Interviewer: The target is a DUF4188 domain-containing protein from Pseudonocardiaceae.

Target sequence: MSRLPVSLTQDFELMPDEARAQVLFISKTRLTLKGFLTGGPLVWKMMRRLKRTPGFVFHKGLFKFPLTTGAIAFFESYEALHDFARSPEHLALVKWGTVPGRVRSGFIRIMRTAPTGSGFGDWIKPEEQESLDRRRLIPIVSKETDWDNELTTSGRTA

Starting binder sequence: DDDFFDDDDDDEEFFIFALELLEDIYDLIEEAGDDDPDEYEKLMELMKDVMKIIMDLFDFDFEF

The two are predicted to dock like this:
Amino acid sequence: MSRLPVSLTQDFELMPDEARAQVLFISKTRLTLKGFLTGGPLVWKMMRRLKRTPGFVFHKGLFKFPLTTGAIAFFESYEALHDFARSPEHLALVKWGTVPGRVRSGFIRIMRTAPTGSGFGDWIKPEEQESLDRRRLIPIVSKETDWDNELTTSGRTA
Amino acid sequence: DDDFFDDDDDDEEFFIFALELLEDIYDLIEEAGDDDPDEYEKLMELMKDVMKIIMDLFDFDFEF
């Protein structure tokens, strides 16, 4: 038990949903108070639609008082993002934002993830690991004995 | 039935109520203006509290 390996994988299906995204959307917006109040119901409806978009993966918002909002959204593909972007709920919010006095400033960026990546650790429960194809797991317990480093006072791993 | 509709409807009604409350707070802040700094400060703190409640409904991280 004290020397169990820490598995490494490059199979995105074994990682949290966020890791499998191929397209990321980020935004940041400064609102007026009128924008905040009149846009809120539209954002509520858009968020409900986003969570039901095929290929949607993950969303997290940030709000900095008093009136700055930001968001990051992850999609499986550009087609999934494009499907959401054309939704009536999203287009309604876009049209809402074209009226002066609602949005002071903002930006949107769309990014593509690299086709490769890796994950490690205990994301997958032990019983689920026993049922998985062994080709999808690569032990990362090496000559360094990463398990021992976690138990020592060696400080940072960075 | 309970998880199905009640949670979503209750949350949306509460969200709309919070927006209406926020509008009222804003109006009070404008009435206070520069003439009553203690009232202004109290109203600003209440506005922060209401905005944080709203952001919790969206599961947004809130930063002061």
């Amino acid at each position: 038990m004290s020397r169990l390996p820490v598995s490494l994988t490059q199979d995105f299906e074994l990682m949290p949903d966020e890791a499998r995204a191929q397209v990321l959307f980020i935004s940041k917006t400064r609102l007026t108070l009128k924008g905040f109040l009149t846009g809120g119901p539209l954002v509520w409806k858009m968020m409900r639609r986003l969570k039901r978009t095929p290929g949607f993966v993950f969303h997290k918002g940030l709000f900095k008082f008093p009136l700055t909002t930001g968001a990051i959204a992850f999609f499986e593909s550009y087609e999934a993002l494009h499907d959401f972007a054309r939704s009536p709920e999203h287009l309604a919010l876009v049209k809402w934002g074209t009226v002066p006095g609602r949005v002071r400033s903002g930006f949107i960026r769309i990014m593509r993830t690299a086709p490769t990546g890796s994950g490690f650790g205990d994301w997958i429960k032990p019983e689920e690991q026993e049922s998985l194809d062994r080709r999808r797991l690569i032990p990362i317990v090496s000559k360094e004995t990463d398990w021992d480093n976690e138990l020592t006072t060696s400080g940072r791993t960075a | 039935d309970d998880d199905f509709f009640d949670d979503d409807d209750d949350d949306e009604e509460f969200f709309i109520f919070a927006l209406e409350l926020l509008e009222d707070i804003y109006d009070l802040i404008e009435e206070a203006g520069d003439d009553d700094p203690d009232e202004y400060e109290k109203l600003m703190e209440l506005m922060k509290d209401v905005m944080k409640i709203i952001m919790d409904l969206f599961d947004f991280d809130f930063e002061f």

All structures and binding effects here are computed rather than measured, and may be mistaken.

What does the binder mutation Asp61Glu do?

Designer: Predicted binding is essentially unchanged. Asp61, on the binder's strand, forms a salt bridge with target Lys60 and backbone hydrogen bonds with target Gly61 and Phe63. Glutamate keeps these, which probably explains the tolerance. Its longer side chain also rests against target Lys60 and Leu62, with no net benefit. The starting design remains the template, the best design so far and the basis for the next step.

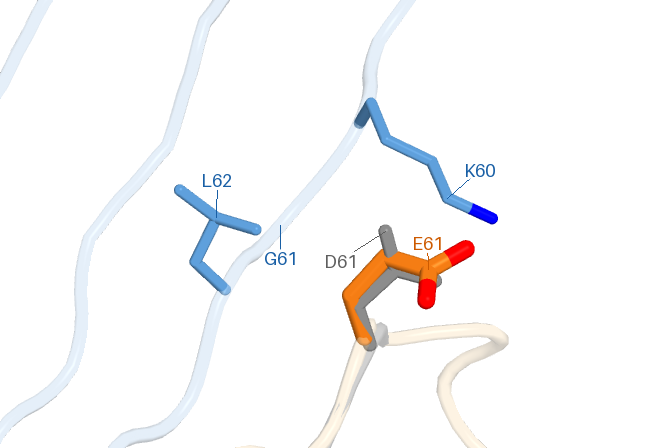
Asp61Glu beside target Lys60, Gly61 and Leu62, with the old side chain gray, the new one orange and target residues blue. Here and below, any dashes link polar atoms that lie close in one sampled model; the text follows the consensus of the predictions, so the two can differ.

Interviewer: What about Met51Ile, in the second helix?

Designer: It is predicted to impair binding, so methionine stays. Met51 lies against target Phe36, Phe63 and Phe65, whereas the variant cannot be placed reliably on the target. A flexible methionine may fit among those rings better than a branched isoleucine.

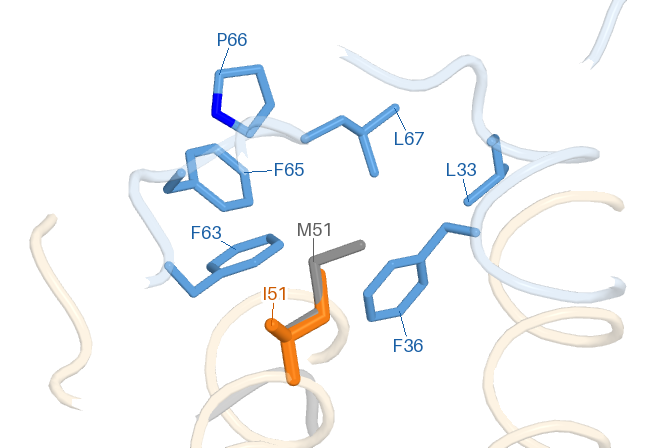
Met51Ile with nearby target residues, including Phe36, Phe63 and Phe65.

Interviewer: How do Leu22His and Phe62His fare together?

Designer: The pair is predicted to destabilize the complex greatly and is dropped. In the template, Leu22 in the first helix touches target Phe36 and Leu37, while Phe62 on the strand meets target Phe63 and Phe65. The variant has no dependable modelled position. Histidine may be too polar for these greasy surfaces, but neither mutation can be blamed individually.

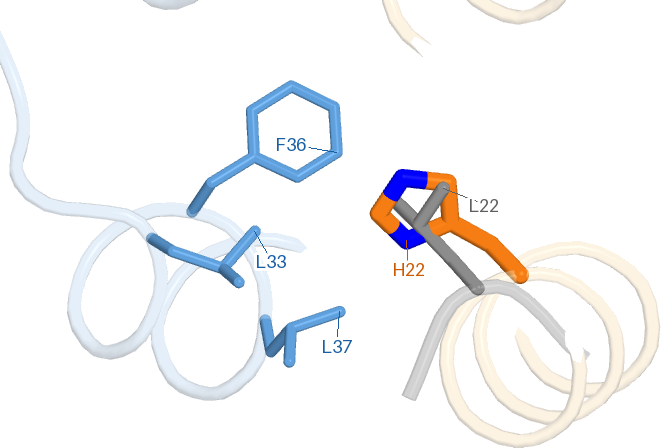
Leu22His near target Leu33, Phe36 and Leu37, with the variant overlaid on the earlier design's pose.

Interviewer: And Asp11Tyr with Glu12Pro, early in the first helix?

Designer: Predicted binding stays about level. Both original residues contact target Trp44, as do their replacements, and tyrosine also reaches target Pro41 and Lys45. Binder Leu19 picks up target Leu37, but binder Phe15 loses target Trp44. The gains and the loss may offset each other, and the template stays as it is.

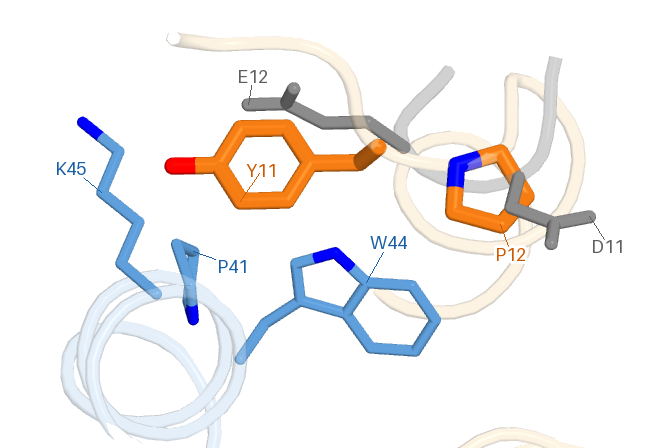
Asp11Tyr and Glu12Pro near target Pro41, Trp44 and Lys45, with the old binder overlaid on the new pose.

Interviewer: Farther along that helix, what happens with Tyr26Glu?

Designer: It makes little difference to predicted binding and is not kept. Glutamate touches target Leu33 just as tyrosine does, which suggests that this contact does not need an aromatic ring.

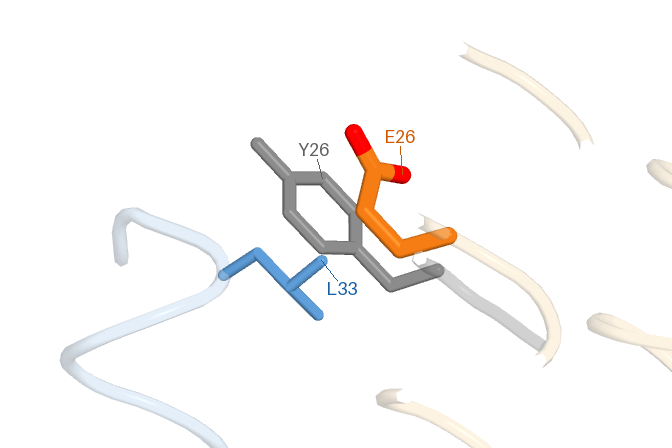
Tyr26Glu beside target Leu33.

Interviewer: What does Phe64Asp do at the binder's C-terminus?

Designer: It is predicted to stabilize the complex greatly, and this variant becomes the template. Phenylalanine only grazes target Lys64 and Phe65, whereas aspartate makes a hydrogen bond involving the backbone with target Lys64. Trading a mostly idle hydrophobic ring for a small acid near a lysine plausibly helps secure the end of the strand.

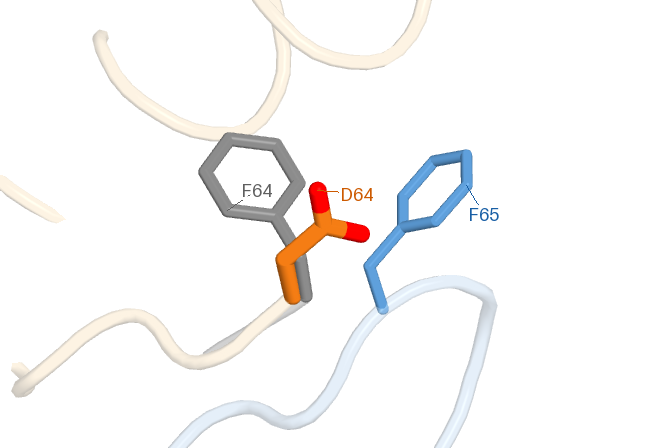
Phe64Asp beside target Phe65.

Interviewer: On that template, what comes of Asp11Glu?

Designer: Predicted binding is about the same, so aspartate is retained. Either acid lies against target Trp44, and the extra methylene finds no new partner.

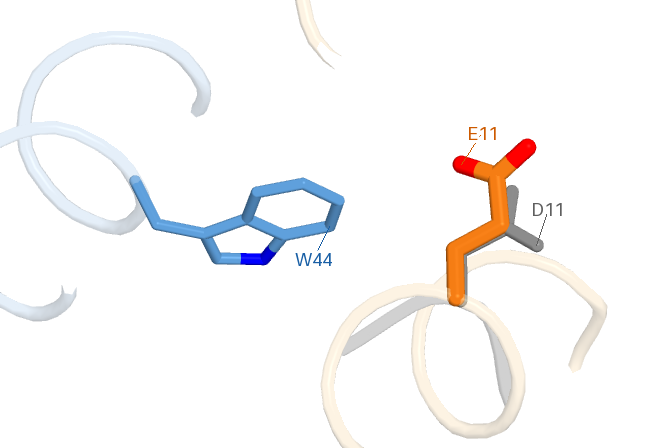
Asp11Glu beside target Trp44.

Interviewer: And next door, Glu12Ser?

Designer: Predicted binding is reduced. In the current template, Glu12 leans on target Trp44 and forms a salt bridge with target Arg48. Serine, short and uncharged, loses the bridge and hardly reaches the tryptophan, which likely accounts for the cost. Glutamate stays.

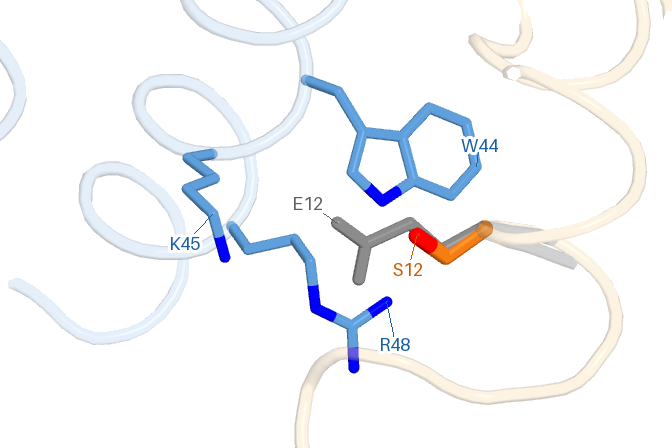
Glu12Ser near target Trp44, Lys45 and Arg48.

Interviewer: Back on the strand, how does Phe62Leu fare?

Designer: It is predicted to impair binding severely and is discarded. Binder Phe62 sits against target Phe63 and Phe65, and with leucine no trustworthy arrangement of the complex emerges. Since leucine is also hydrophobic, the ring's size and flat shape seem to matter here.

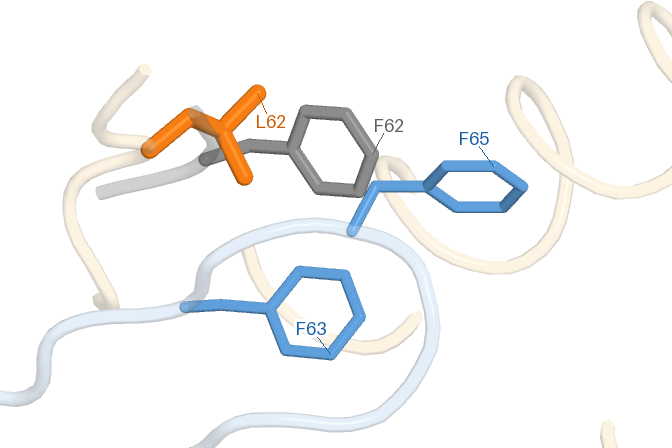
Phe62Leu beside target Phe63 and Phe65.

Interviewer: What about Ile54Lys, in the second helix?

Designer: Predicted binding is sharply reduced, so isoleucine remains. Ile54 contacts target Phe36, but the variant's placement is too uncertain to read contacts from. A likely cause is the cost of bringing a charged group into a hydrophobic patch, away from water.

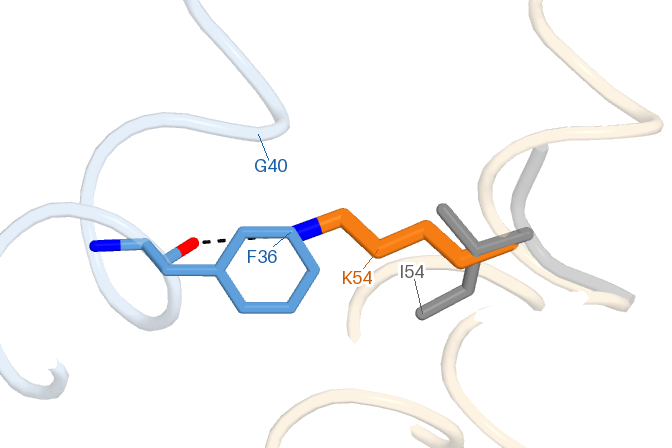
Ile54Lys near target Phe36 and Gly40.

Interviewer: This step combines Phe15Leu and Glu23Tyr in the first helix. What follows?

Designer: Together they are predicted to destabilize the complex, and neither is kept. Phe15 spans target Gly40, Pro41 and Trp44, while leucine holds only Trp44. Binder Ile16 also loses target Pro41, although binder Leu19 gains target Leu37. Position 23 touches that same leucine with either side chain. Thinner coverage of the target helix could explain the result, but the mutations are not separated.

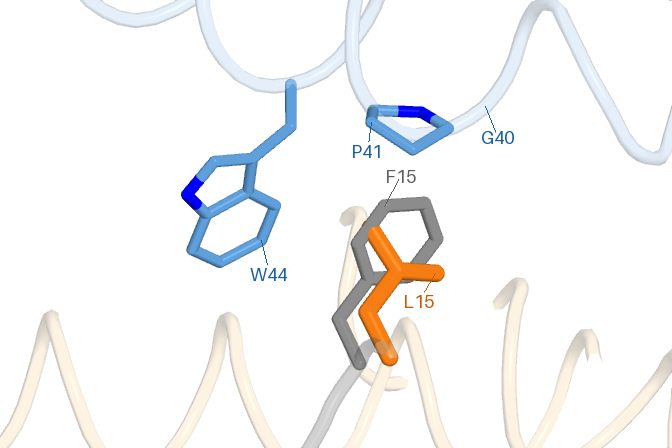
Phe15Leu near target Gly40, Pro41 and Trp44.

Interviewer: And Tyr26Gln with Phe58Asp?

Designer: That combination is predicted to impair binding greatly, leaving the template as it is. Tyr26 touches target Leu33, and Phe58, in the second helix, meets target Val43, Trp44 and Met47. The variant cannot be positioned with confidence. I suspect the aspartate, a charge facing nonpolar residues, since position 26 tolerates glutamate, but this step does not isolate it.

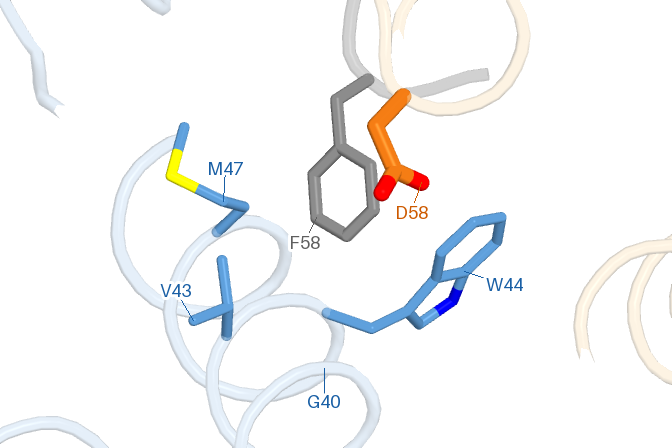
Phe58Asp near target Gly40, Val43, Trp44 and Met47.

Interviewer: What does Phe58Leu do at that position?

Designer: It is predicted to improve binding and joins Asp64 in the template. Leucine keeps target Val43 and Trp44 while giving up target Met47. The contacts alone do not explain the gain, though a smaller side chain that is still hydrophobic may fit more comfortably.

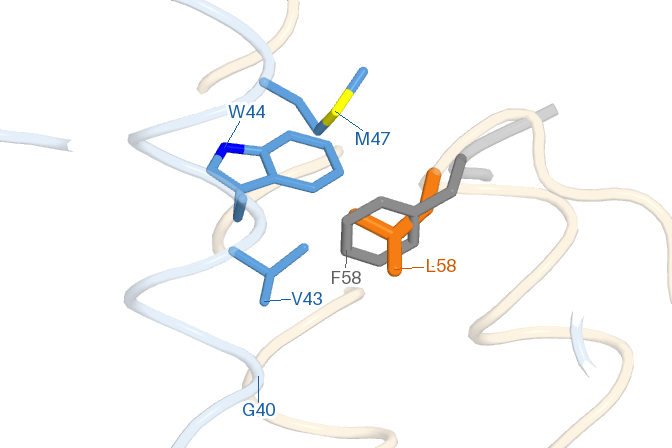
Phe58Leu near target Gly40, Val43, Trp44 and Met47.

Interviewer: How about Tyr40Arg, earlier in the second helix?

Designer: Predicted binding is effectively unchanged, and tyrosine stays. Neither side chain makes a lasting contact with the target, which fits the lack of effect.

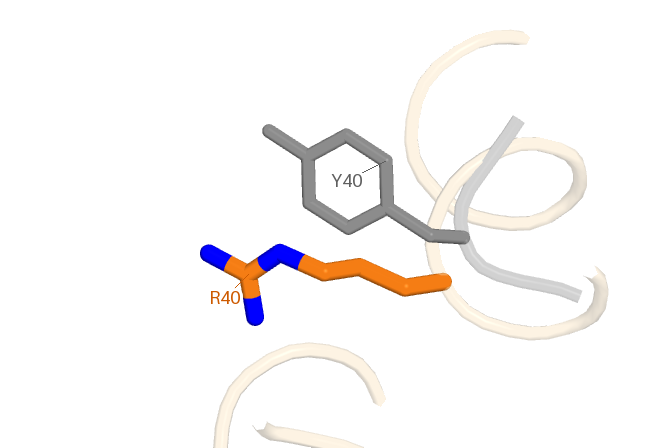
Tyr40Arg, with no target residue close enough to be drawn.

Interviewer: What happens when Glu23Tyr is paired with Glu63His?

Designer: Predicted binding is reduced, so both are set aside. Position 23 still touches target Leu37. On the strand, His63 preserves the backbone hydrogen bonds to target Phe63 and Phe65 and the contact with target Lys64, so the contacts offer no explanation. Losing a negative charge near that lysine might matter, but so might Glu23Tyr, which also appears in the earlier unfavorable pair.

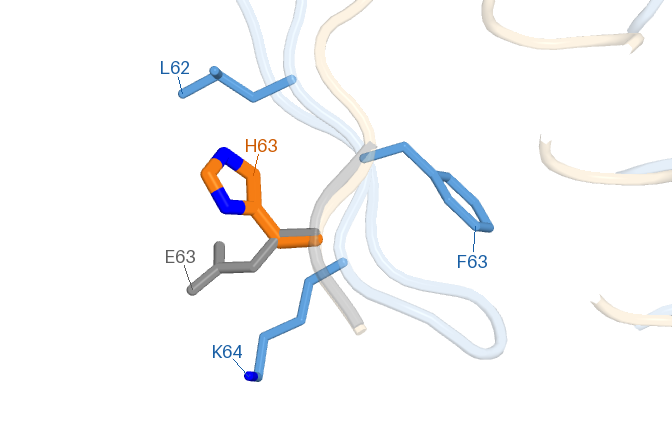
Glu63His near target Leu62, Phe63 and Lys64.

Interviewer: And Asp11Glu with Leu22Val?

Designer: The pair is predicted to stabilize the complex, and both enter the template. Glu11 still meets target Trp44, Val22 still meets target Phe36 and Leu37, and binder Met44 gains a contact with target Phe65. Asp11Glu alone is neutral on an earlier template, hinting that the smaller valine lets the helices settle better, but valine is never tried alone, so the credit belongs to the pair.

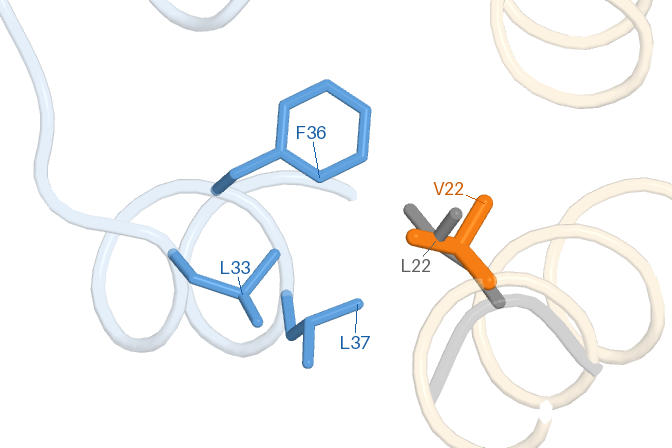
Leu22Val near target Leu33, Phe36 and Leu37.

Interviewer: Which design is best overall?

Designer: The one carrying Asp11Glu, Leu22Val, Phe58Leu and Phe64Asp. Its predicted binding is greatly improved over the start, and its interface is modelled with confidence.

Final binder sequence: DDDFFDDDDDEEEFFIFALELVEDIYDLIEEAGDDDPDEYEKLMELMKDVMKIIMDLLDFDFED

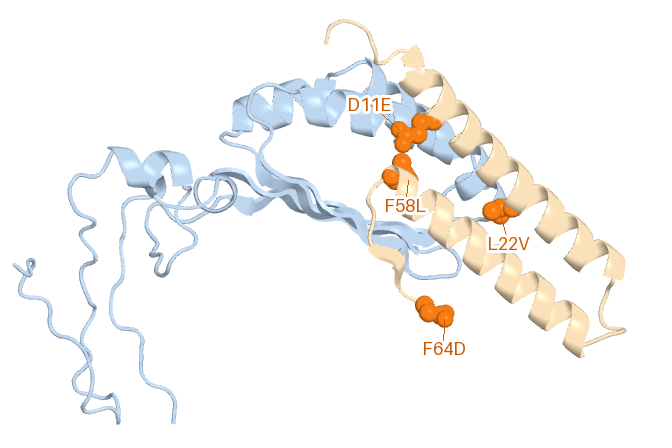
The whole final complex, with the target pale blue, the binder pale orange and side chains that differ from the start as orange spheres.

Interviewer: What does this target want from a binder?

Designer: The predictions favor a hydrophobic helical face alongside a strand that pairs with the target's backbone. Binder Met51 and Phe62 cover target Phe63 and Phe65, with methionine preferred to isoleucine at 51 and phenylalanine strongly preferred to leucine at 62. Against the target's helical surface from Phe36 to Trp44, the favored binder has nonpolar side chains of modest size in Val22, Ile54 and Leu58, plus the ring of Phe15. The evidence for positions 15 and 22 comes only from paired mutations.

Around that core, the predictions favor acids. Binder Asp61 and Glu63 combine backbone pairing with salt bridges to target Lys60 and Lys64 respectively, and aspartate does far better than phenylalanine at binder position 64. Glutamate is preferred to serine at 12, although in the final model it is binder Asp8 that bridges to target Arg48.

Binder positions 11, 26 and 40 appear tolerant. The changes to avoid are a charge at 54, loss of the ring at 62 and, less certainly, polar side chains at 22 or 58 and tyrosine at 23.